# Side-chain substitutions in a nanobody designed against CyaY

The target was the iron-sulfur cluster assembly protein CyaY: MSDPPPSSAAPAAGPSEARPLSDSEFHARANAILAAIEAALDRWLQADEIDIDGQRTGGLLELVFPGGGKVVVNTQPPLHELWLAARTGGYHFRLVDGRWVDSRSGGEFFAMLSREISAQAGRPLAIEPPA

The starting nanobody, numbered sequentially along its chain, was: QLQLVETGGGLVKPGGSLRLSCVVSGFSVSDNDMAWVRQAPGKELEWVSSIKAKDGSTYYEDSVKGRFTISTDNAKNTLYLQMSSLKPEDTAVYYCAREAGKRLYGYRPYHHWGQGTQVTVSS

This is the structural model for those sequences.
Amino acid sequence: MSDPPPSSAAPAAGPSEARPLSDSEFHARANAILAAIEAALDRWLQADEIDIDGQRTGGLLELVFPGGGKVVVNTQPPLHELWLAARTGGYHFRLVDGRWVDSRSGGEFFAMLSREISAQAGRPLAIEPPA
Amino acid sequence: QLQLVETGGGLVKPGGSLRLSCVVSGFSVSDNDMAWVRQAPGKELEWVSSIKAKDGSTYYEDSVKGRFTISTDNAKNTLYLQMSSLKPEDTAVYYCAREAGKRLYGYRPYHHWGQGTQVTVSS
Repeated sequence: MSDPPPSSAAPAAGPSEARPLSDSEFHARANAILAAIEAALDRWLQADEIDIDGQRTGGLLELVFPGGGKVVVNTQPPLHELWLAARTGGYHFRLVDGRWVDSRSGGEFFAMLSREISAQAGRPLAIEPPA
Repeated sequence: QLQLVETGGGLVKPGGSLRLSCVVSGFSVSDNDMAWVRQAPGKELEWVSSIKAKDGSTYYEDSVKGRFTISTDNAKNTLYLQMSSLKPEDTAVYYCAREAGKRLYGYRPYHHWGQGTQVTVSS
């Protein structure tokens, strides 16, 4: 596996700072992320902003937009990764210094997810990391 | 409580054979499309084989056709991968996975995964 792409945004992530995630810790963090996405969908529906249908089974959350477009978030426990599949491509995020970071671009998961959701919805929408 | 547990990995010489088992609890292998997926050192996850619940049809990645056989034992709720004529290139961690449906944007989604079992093919 190659290093993440060079980026001025991620210069100081020291290896001694990160322990490998246990499987149970990965599942706990990943499930909290999926739940935070579902909660955002519920808030937008309750606020009459948009009706995005979240369909979840196990580690797979599929977002279905009113126009029929889709965005998929799928946990990848073997790699301890989150995967985002969108019209623009597939993205793979690993936990680096408390943030989920795409291996190719260095982009942060919630920023990239919010971008893809906004593109499909045709309006700005944001999902923040869980507390 | 949903669980997939792989066993049967190990060290084997080229040309050898292994049978991997995946014992499933929490759902029936007979009612679900199931897959074996592997990761070789330094490589991405690679789909290896699938068996479809609808009709029992089996599918294989080209590099393993004729050497690997996927099957189920419904009474034991277990998925198998019989591997023969093993090559060093088959060295990987092998995962059992519950398939989630059609490919989307070239991606194969999975609902659930096992913990993996190591297969090492070496002289």

All structures and binding changes described here came from computational prediction, and none was measured.

## 1. Y105H and Y107W

Grafting Y105H and Y107W onto the starting nanobody greatly loosened its predicted grip. Both tyrosines lay in the binder's CDR3 loop. Y105 had hydrogen-bonded to the backbone of target K70 and rested against A85, A86 and R87, while Y107 had hydrogen-bonded to target N74 and Q76 and touched W83 and A85. The variant could not be placed reliably on CyaY, even though both new side chains were aromatic.

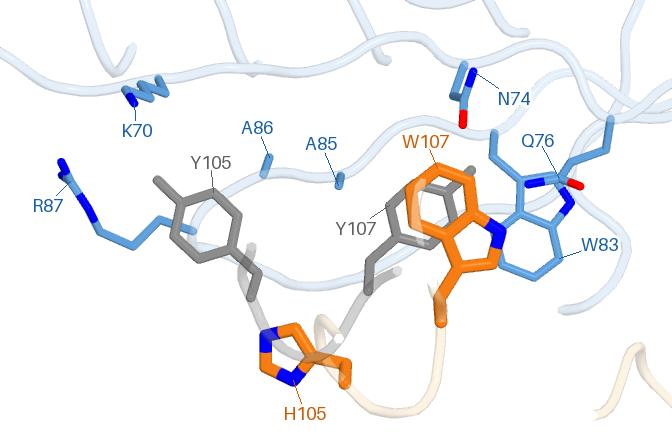
Y105H and Y107W laid onto the starting pose, with old side chains gray, new ones orange and target residues, including K70, N74 and A85, blue. Dashes in these pictures mark polar contacts in a single prediction; the discussion ignores those that don't recur across predictions.

## 2. Y105V and Y107H

With Y105V and Y107H applied, predicted binding was sharply reduced. No dependable binding orientation emerged. Valine and histidine are both shorter than tyrosine and may have failed to reach the same target surface around N74 and A85.

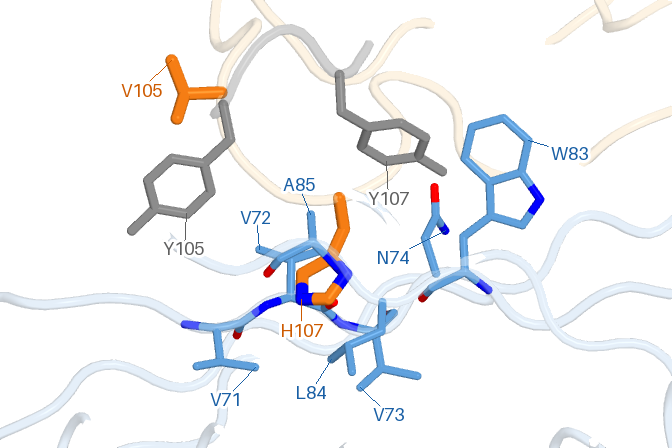
Y105V and Y107H laid onto the starting pose, near target V72, N74, W83 and A85.

## 3. Y105L and Y110R

The modelled grip of the Y105L and Y110R variant was far looser than that of the start. Its position on the target was uncertain. Leucine removed the ring and hydroxyl at 105. Binder Y110, also in CDR3, had bonded to target N74 through its backbone, which arginine shares, so that contact did not explain the loss.

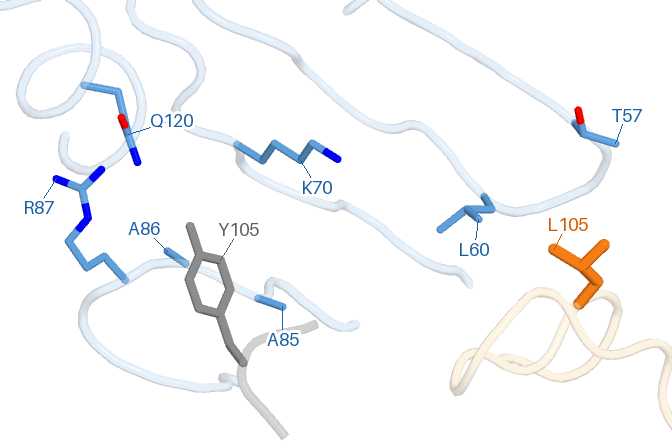
Y105L laid onto the starting pose, near target K70, A85, A86 and R87.

## 4. Y107R and Y110K

In predicted binding, the Y107R and Y110K variant was severely impaired. Binder Y105 was intact, yet the complex again could not be modelled with confidence. A charged arginine may have been a poor replacement for a ring lying against nonpolar target W83 and A85, although the lysine could also have contributed.

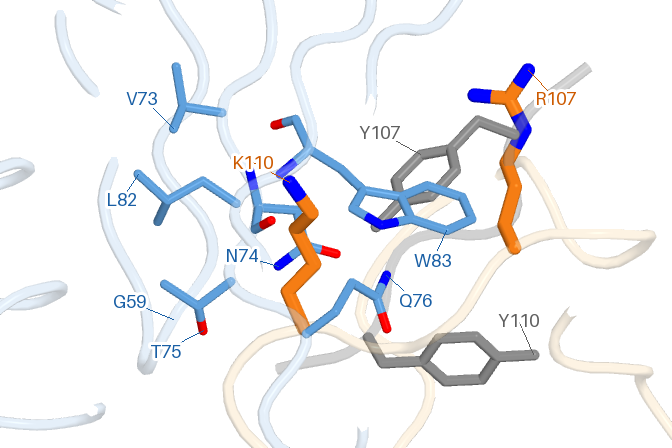
Y107R and Y110K laid onto the starting pose, near target N74, Q76 and W83.

## 5. H112Y

The computation for H112Y gave much tighter binding. Histidine at this position, at the end of CDR3, had touched only target G58, whereas tyrosine reached T57 as well. Glycine leaves its backbone exposed, and the larger ring probably covered that surface more fully. This became the best design so far.

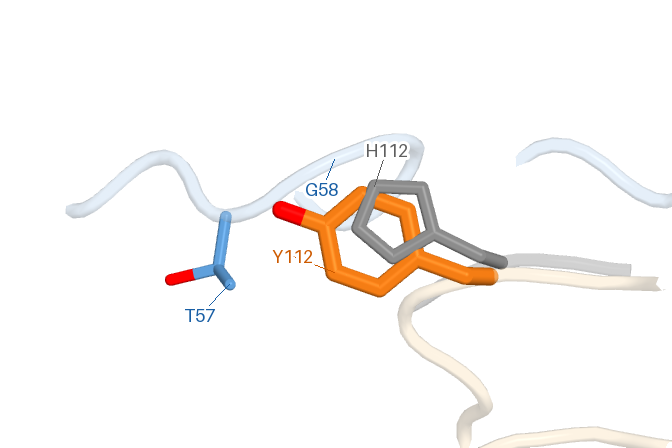
H112Y beside target T57 and G58.

## 6. L104A and Y112T

Introducing L104A and Y112T into the best design so far greatly weakened its predicted hold. In CDR3, L104 had lain against target K70 and V72, and Y112 against target T57 and G58. Shortening both side chains probably reduced packing at both patches, but no trustworthy structure was available to confirm it.

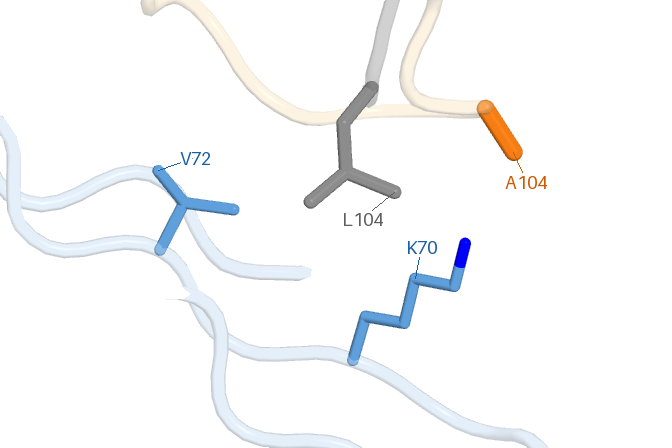
L104A laid onto the earlier pose, beside target K70 and V72.

## 7. K102F and Y107M

With K102F and Y107M applied, binding was predicted to be enhanced. K102 in CDR3 had made no lasting contact, but phenylalanine met target L60, E62 and V72, a largely nonpolar patch suited to a ring. M107 gave up the tyrosine's hydrogen bond to target N74 while staying against W83 and A85. The nanobody also shifted, and its L104 reached target A85.

The new packing plausibly outweighed the lost bond, though neither substitution was tested alone. Both were carried forward with H112Y.

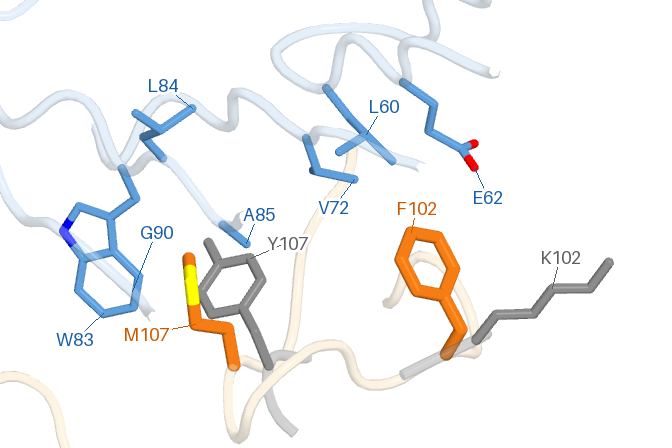
K102F and Y107M among target L60, E62, V72, W83 and A85.

## 8. Y105I and R108S

The Y105I and R108S variant had a far looser predicted grip than the best design so far. Binder Y105 had covered target A85, A86 and R87, whereas its CDR3 neighbor R108 had only grazed target N74. As in the earlier designs replacing Y105, no reliable complex emerged, making loss of the tyrosine the likelier, though unproven, cause.

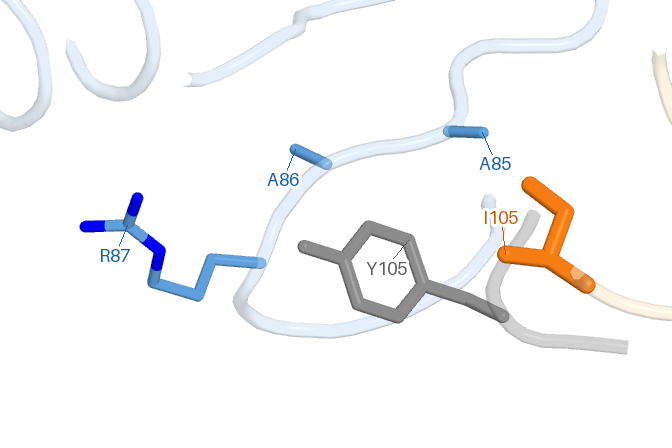
Y105I laid onto the earlier pose, beside target A85, A86 and R87.

## 9. F102W and P109L

In modelled binding, the F102W and P109L variant was essentially unchanged. W102 kept the phenylalanine's partners. P109 in CDR3 had touched only target L60, and leucine added V72 and N74. Elsewhere, binder L104 and Y105 regained contact with target K70, while binder Y112 lost target T57. The added contacts brought no clear advantage, and the pair was not kept.

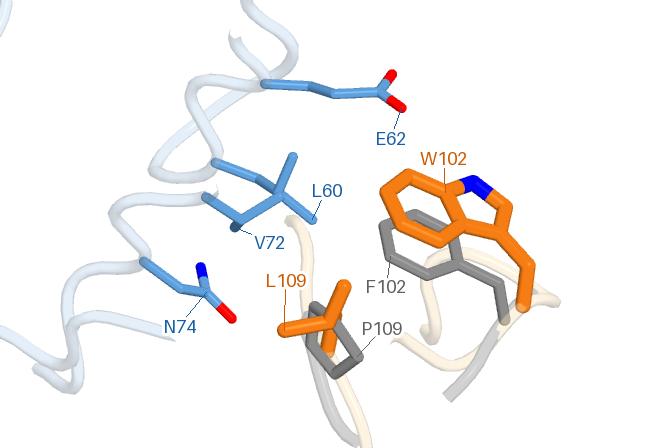
F102W and P109L near target L60, E62, V72 and N74.

## 10. H111S

Weaker binding was computed for H111S. Serine preserved this CDR3 position's backbone-to-backbone hydrogen bond with target G59 and its contact with T57, but no longer reached L60. Binder P109 also lost target L60. A new hydrogen bond from binder Y112 to the backbone of target G58 did not compensate, suggesting that covering L60 mattered. H111 was retained.

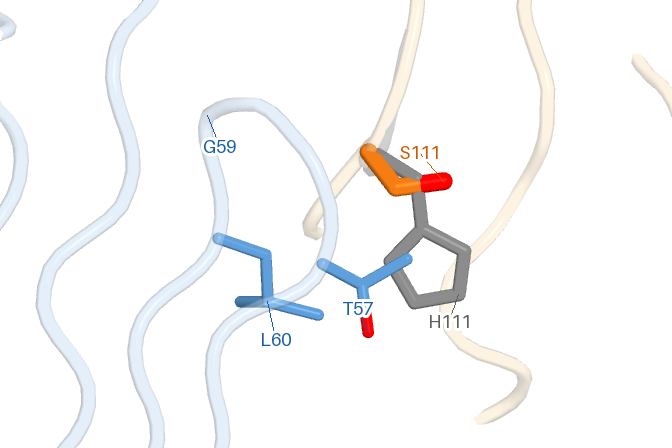
H111S near target T57, G59 and L60, with the old binder laid onto the new pose.

## 11. L104Y and P109F

Grafting L104Y and P109F onto the best design so far improved its predicted grip. L104 had touched target V72 and A85; tyrosine kept both, added K70 and A86, and hydrogen-bonded to the backbones of K70 and R87. F109 extended the proline's contact with target L60 to V72, N74 and A85. Binder Y105, meanwhile, lost target A85 and A86.

The two rings probably covered the target's strands more completely, although their contributions could not be separated. Both substitutions were carried forward.

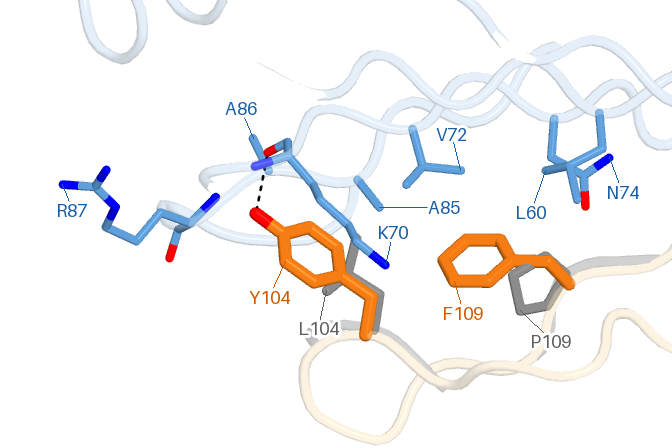
L104Y and P109F against target L60, K70, V72, N74, A85 and R87.

## 12. Y104W and F109W

With Y104W and F109W in place, expected binding fell steeply. W104 lay against target K70, V71 and V72, losing the backbone hydrogen bonds and the contacts with A85 and A86. W109 kept the same partners as phenylalanine. Binder M107 also lost target A85, and framework Q39 lost target L79. Together, the tryptophans may have been too bulky for the loop to seat well.

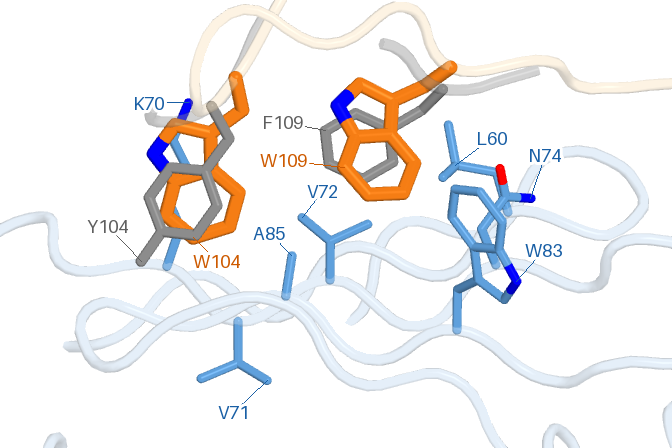
Y104W and F109W near target L60, K70, V71, V72 and A85.

## 13. F102W and Y104F

The predicted grip of the F102W and Y104F variant was about as tight as that of the best design so far. Both positions kept their packing partners, but F104, lacking a hydroxyl, made no hydrogen bonds to target K70 and R87. The ring at 104 therefore seemed more important than those bonds, unless W102 masked a loss. Neither substitution was adopted.

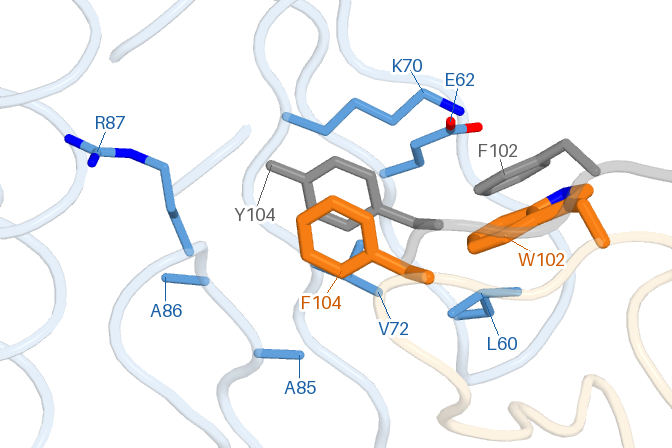
F102W and Y104F near target L60, E62, K70, V72 and R87.

## 14. F102Y and Y110D

In computed binding, the F102Y and Y110D variant was greatly impaired. It had no well-defined placement on the target. Tyrosine added a hydroxyl to a ring that had faced target L60, E62 and V72, while aspartate put a charge on the residue whose backbone had bonded to target N74. Burying either group could have been costly, but the cause remained unresolved.

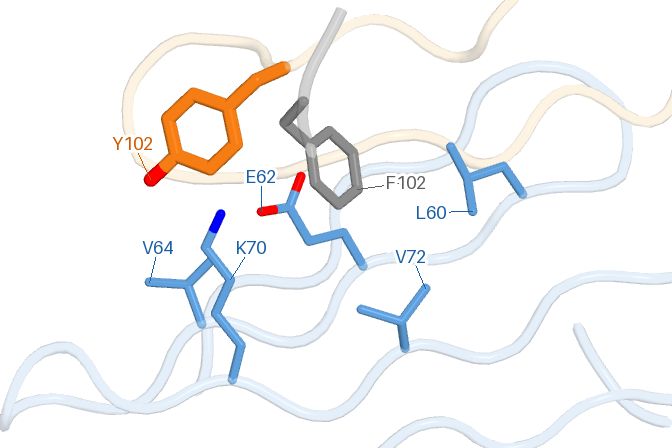
F102Y laid onto the earlier pose, near target L60, E62 and V72.

## 15. F102V and Y104L

The calculation for F102V and Y104L gave weaker binding. V102 retained target E62 but lost L60 and V72, and L104 lost target A86 and the backbone hydrogen bonds. Binder Y105 picked up target A86 and a hydrogen bond to the R87 backbone, while framework Q39 lost target L79. The smaller aliphatic side chains apparently covered too little of the surface.

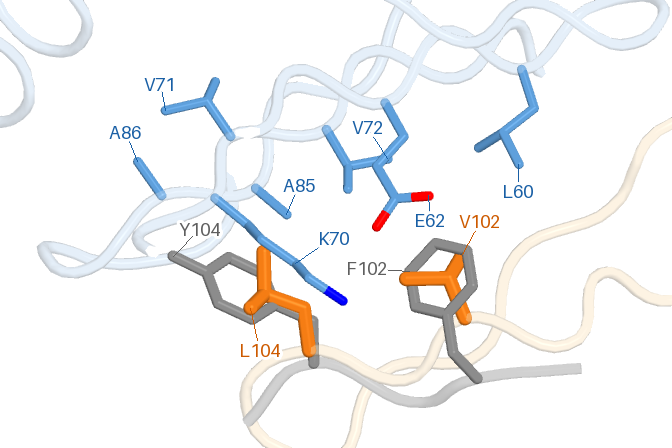
F102V and Y104L near target L60, E62, K70, V72 and A85.

## 16. R98H and Y112L

Adding R98H and Y112L to the best design so far loosened its modelled grip. R98, at the start of CDR3, had only brushed target T57, and histidine made no persistent contact. L112 lost target T57 and scarcely reached G58. Binder H111 gained a hydrogen bond to the target T57 backbone, while framework Q39 lost target L79. Given the effect of H112Y alone, removing that tyrosine was the more likely cause.

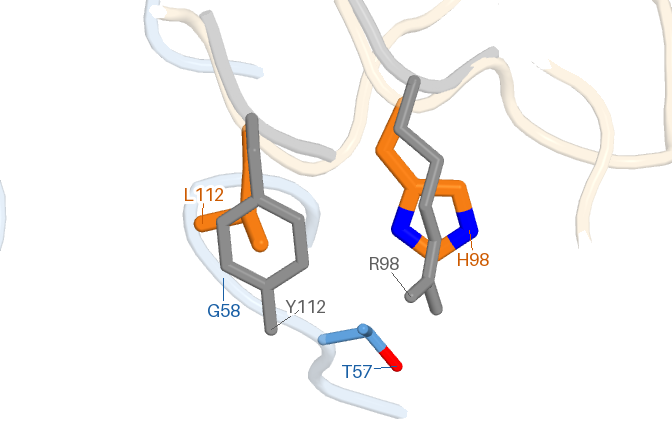
R98H and Y112L beside target T57 and G58.

## 17. F102H and Y104G

With F102H and Y104G applied, predicted binding was reduced. Neither new residue held a stable contact, so both rings' packing around target V72 was lost. Binder Y105 and M107 gained target A86 and G90, respectively, and framework Q39 again lost target L79. The gains were presumably too small to replace the rings.

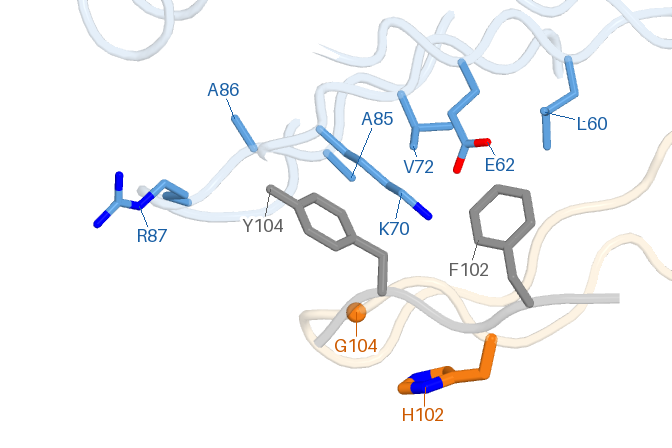
F102H and Y104G near target L60, E62, K70, V72 and A85.

## The final design

Design 11 was the best overall, carrying K102F, L104Y, Y107M, P109F and H112Y. It was predicted to bind far better than the start, through a confidently modelled interface.

Its sequence was: QLQLVETGGGLVKPGGSLRLSCVVSGFSVSDNDMAWVRQAPGKELEWVSSIKAKDGSTYYEDSVKGRFTISTDNAKNTLYLQMSSLKPEDTAVYYCAREAGFRYYGMRFYHYWGQGTQVTVSS

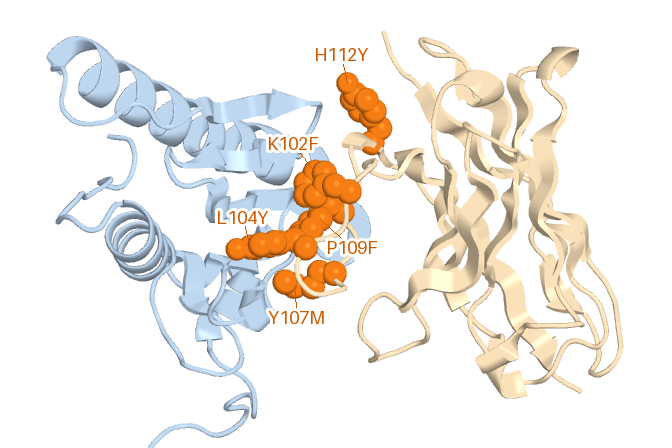
The final complex, with CyaY pale blue, the nanobody pale orange and side chains that differ from the start as orange spheres.

## What the predictions favored

The predictions favored a CDR3 that spread aromatic rings over target L60, V72 and A85, with phenylalanine at binder positions 102 and 109 and tyrosine at 104. W102 with F104 served about equally well, and methionine was accommodated at 107 alongside F102.

The clearest single preference was for tyrosine at 112, against target T57 and G58. Next to it, histidine at 111 reached target L60 and was preferred to serine. The backbones of binder Y110 and H111 bonded to target N74 and G59, respectively. Framework Q39, L45, Y95 and W113, which were never varied, met the target's helical P77 to L79 segment.

The predictions disfavored shrinking 102 and 104 together, placing tryptophan at both 104 and 109, and pairs that removed the ring at 112. Every design that replaced Y105 or put a charge at 110 also fared far worse. Those changes always came with a second substitution, so keeping both tyrosines was the cautious reading.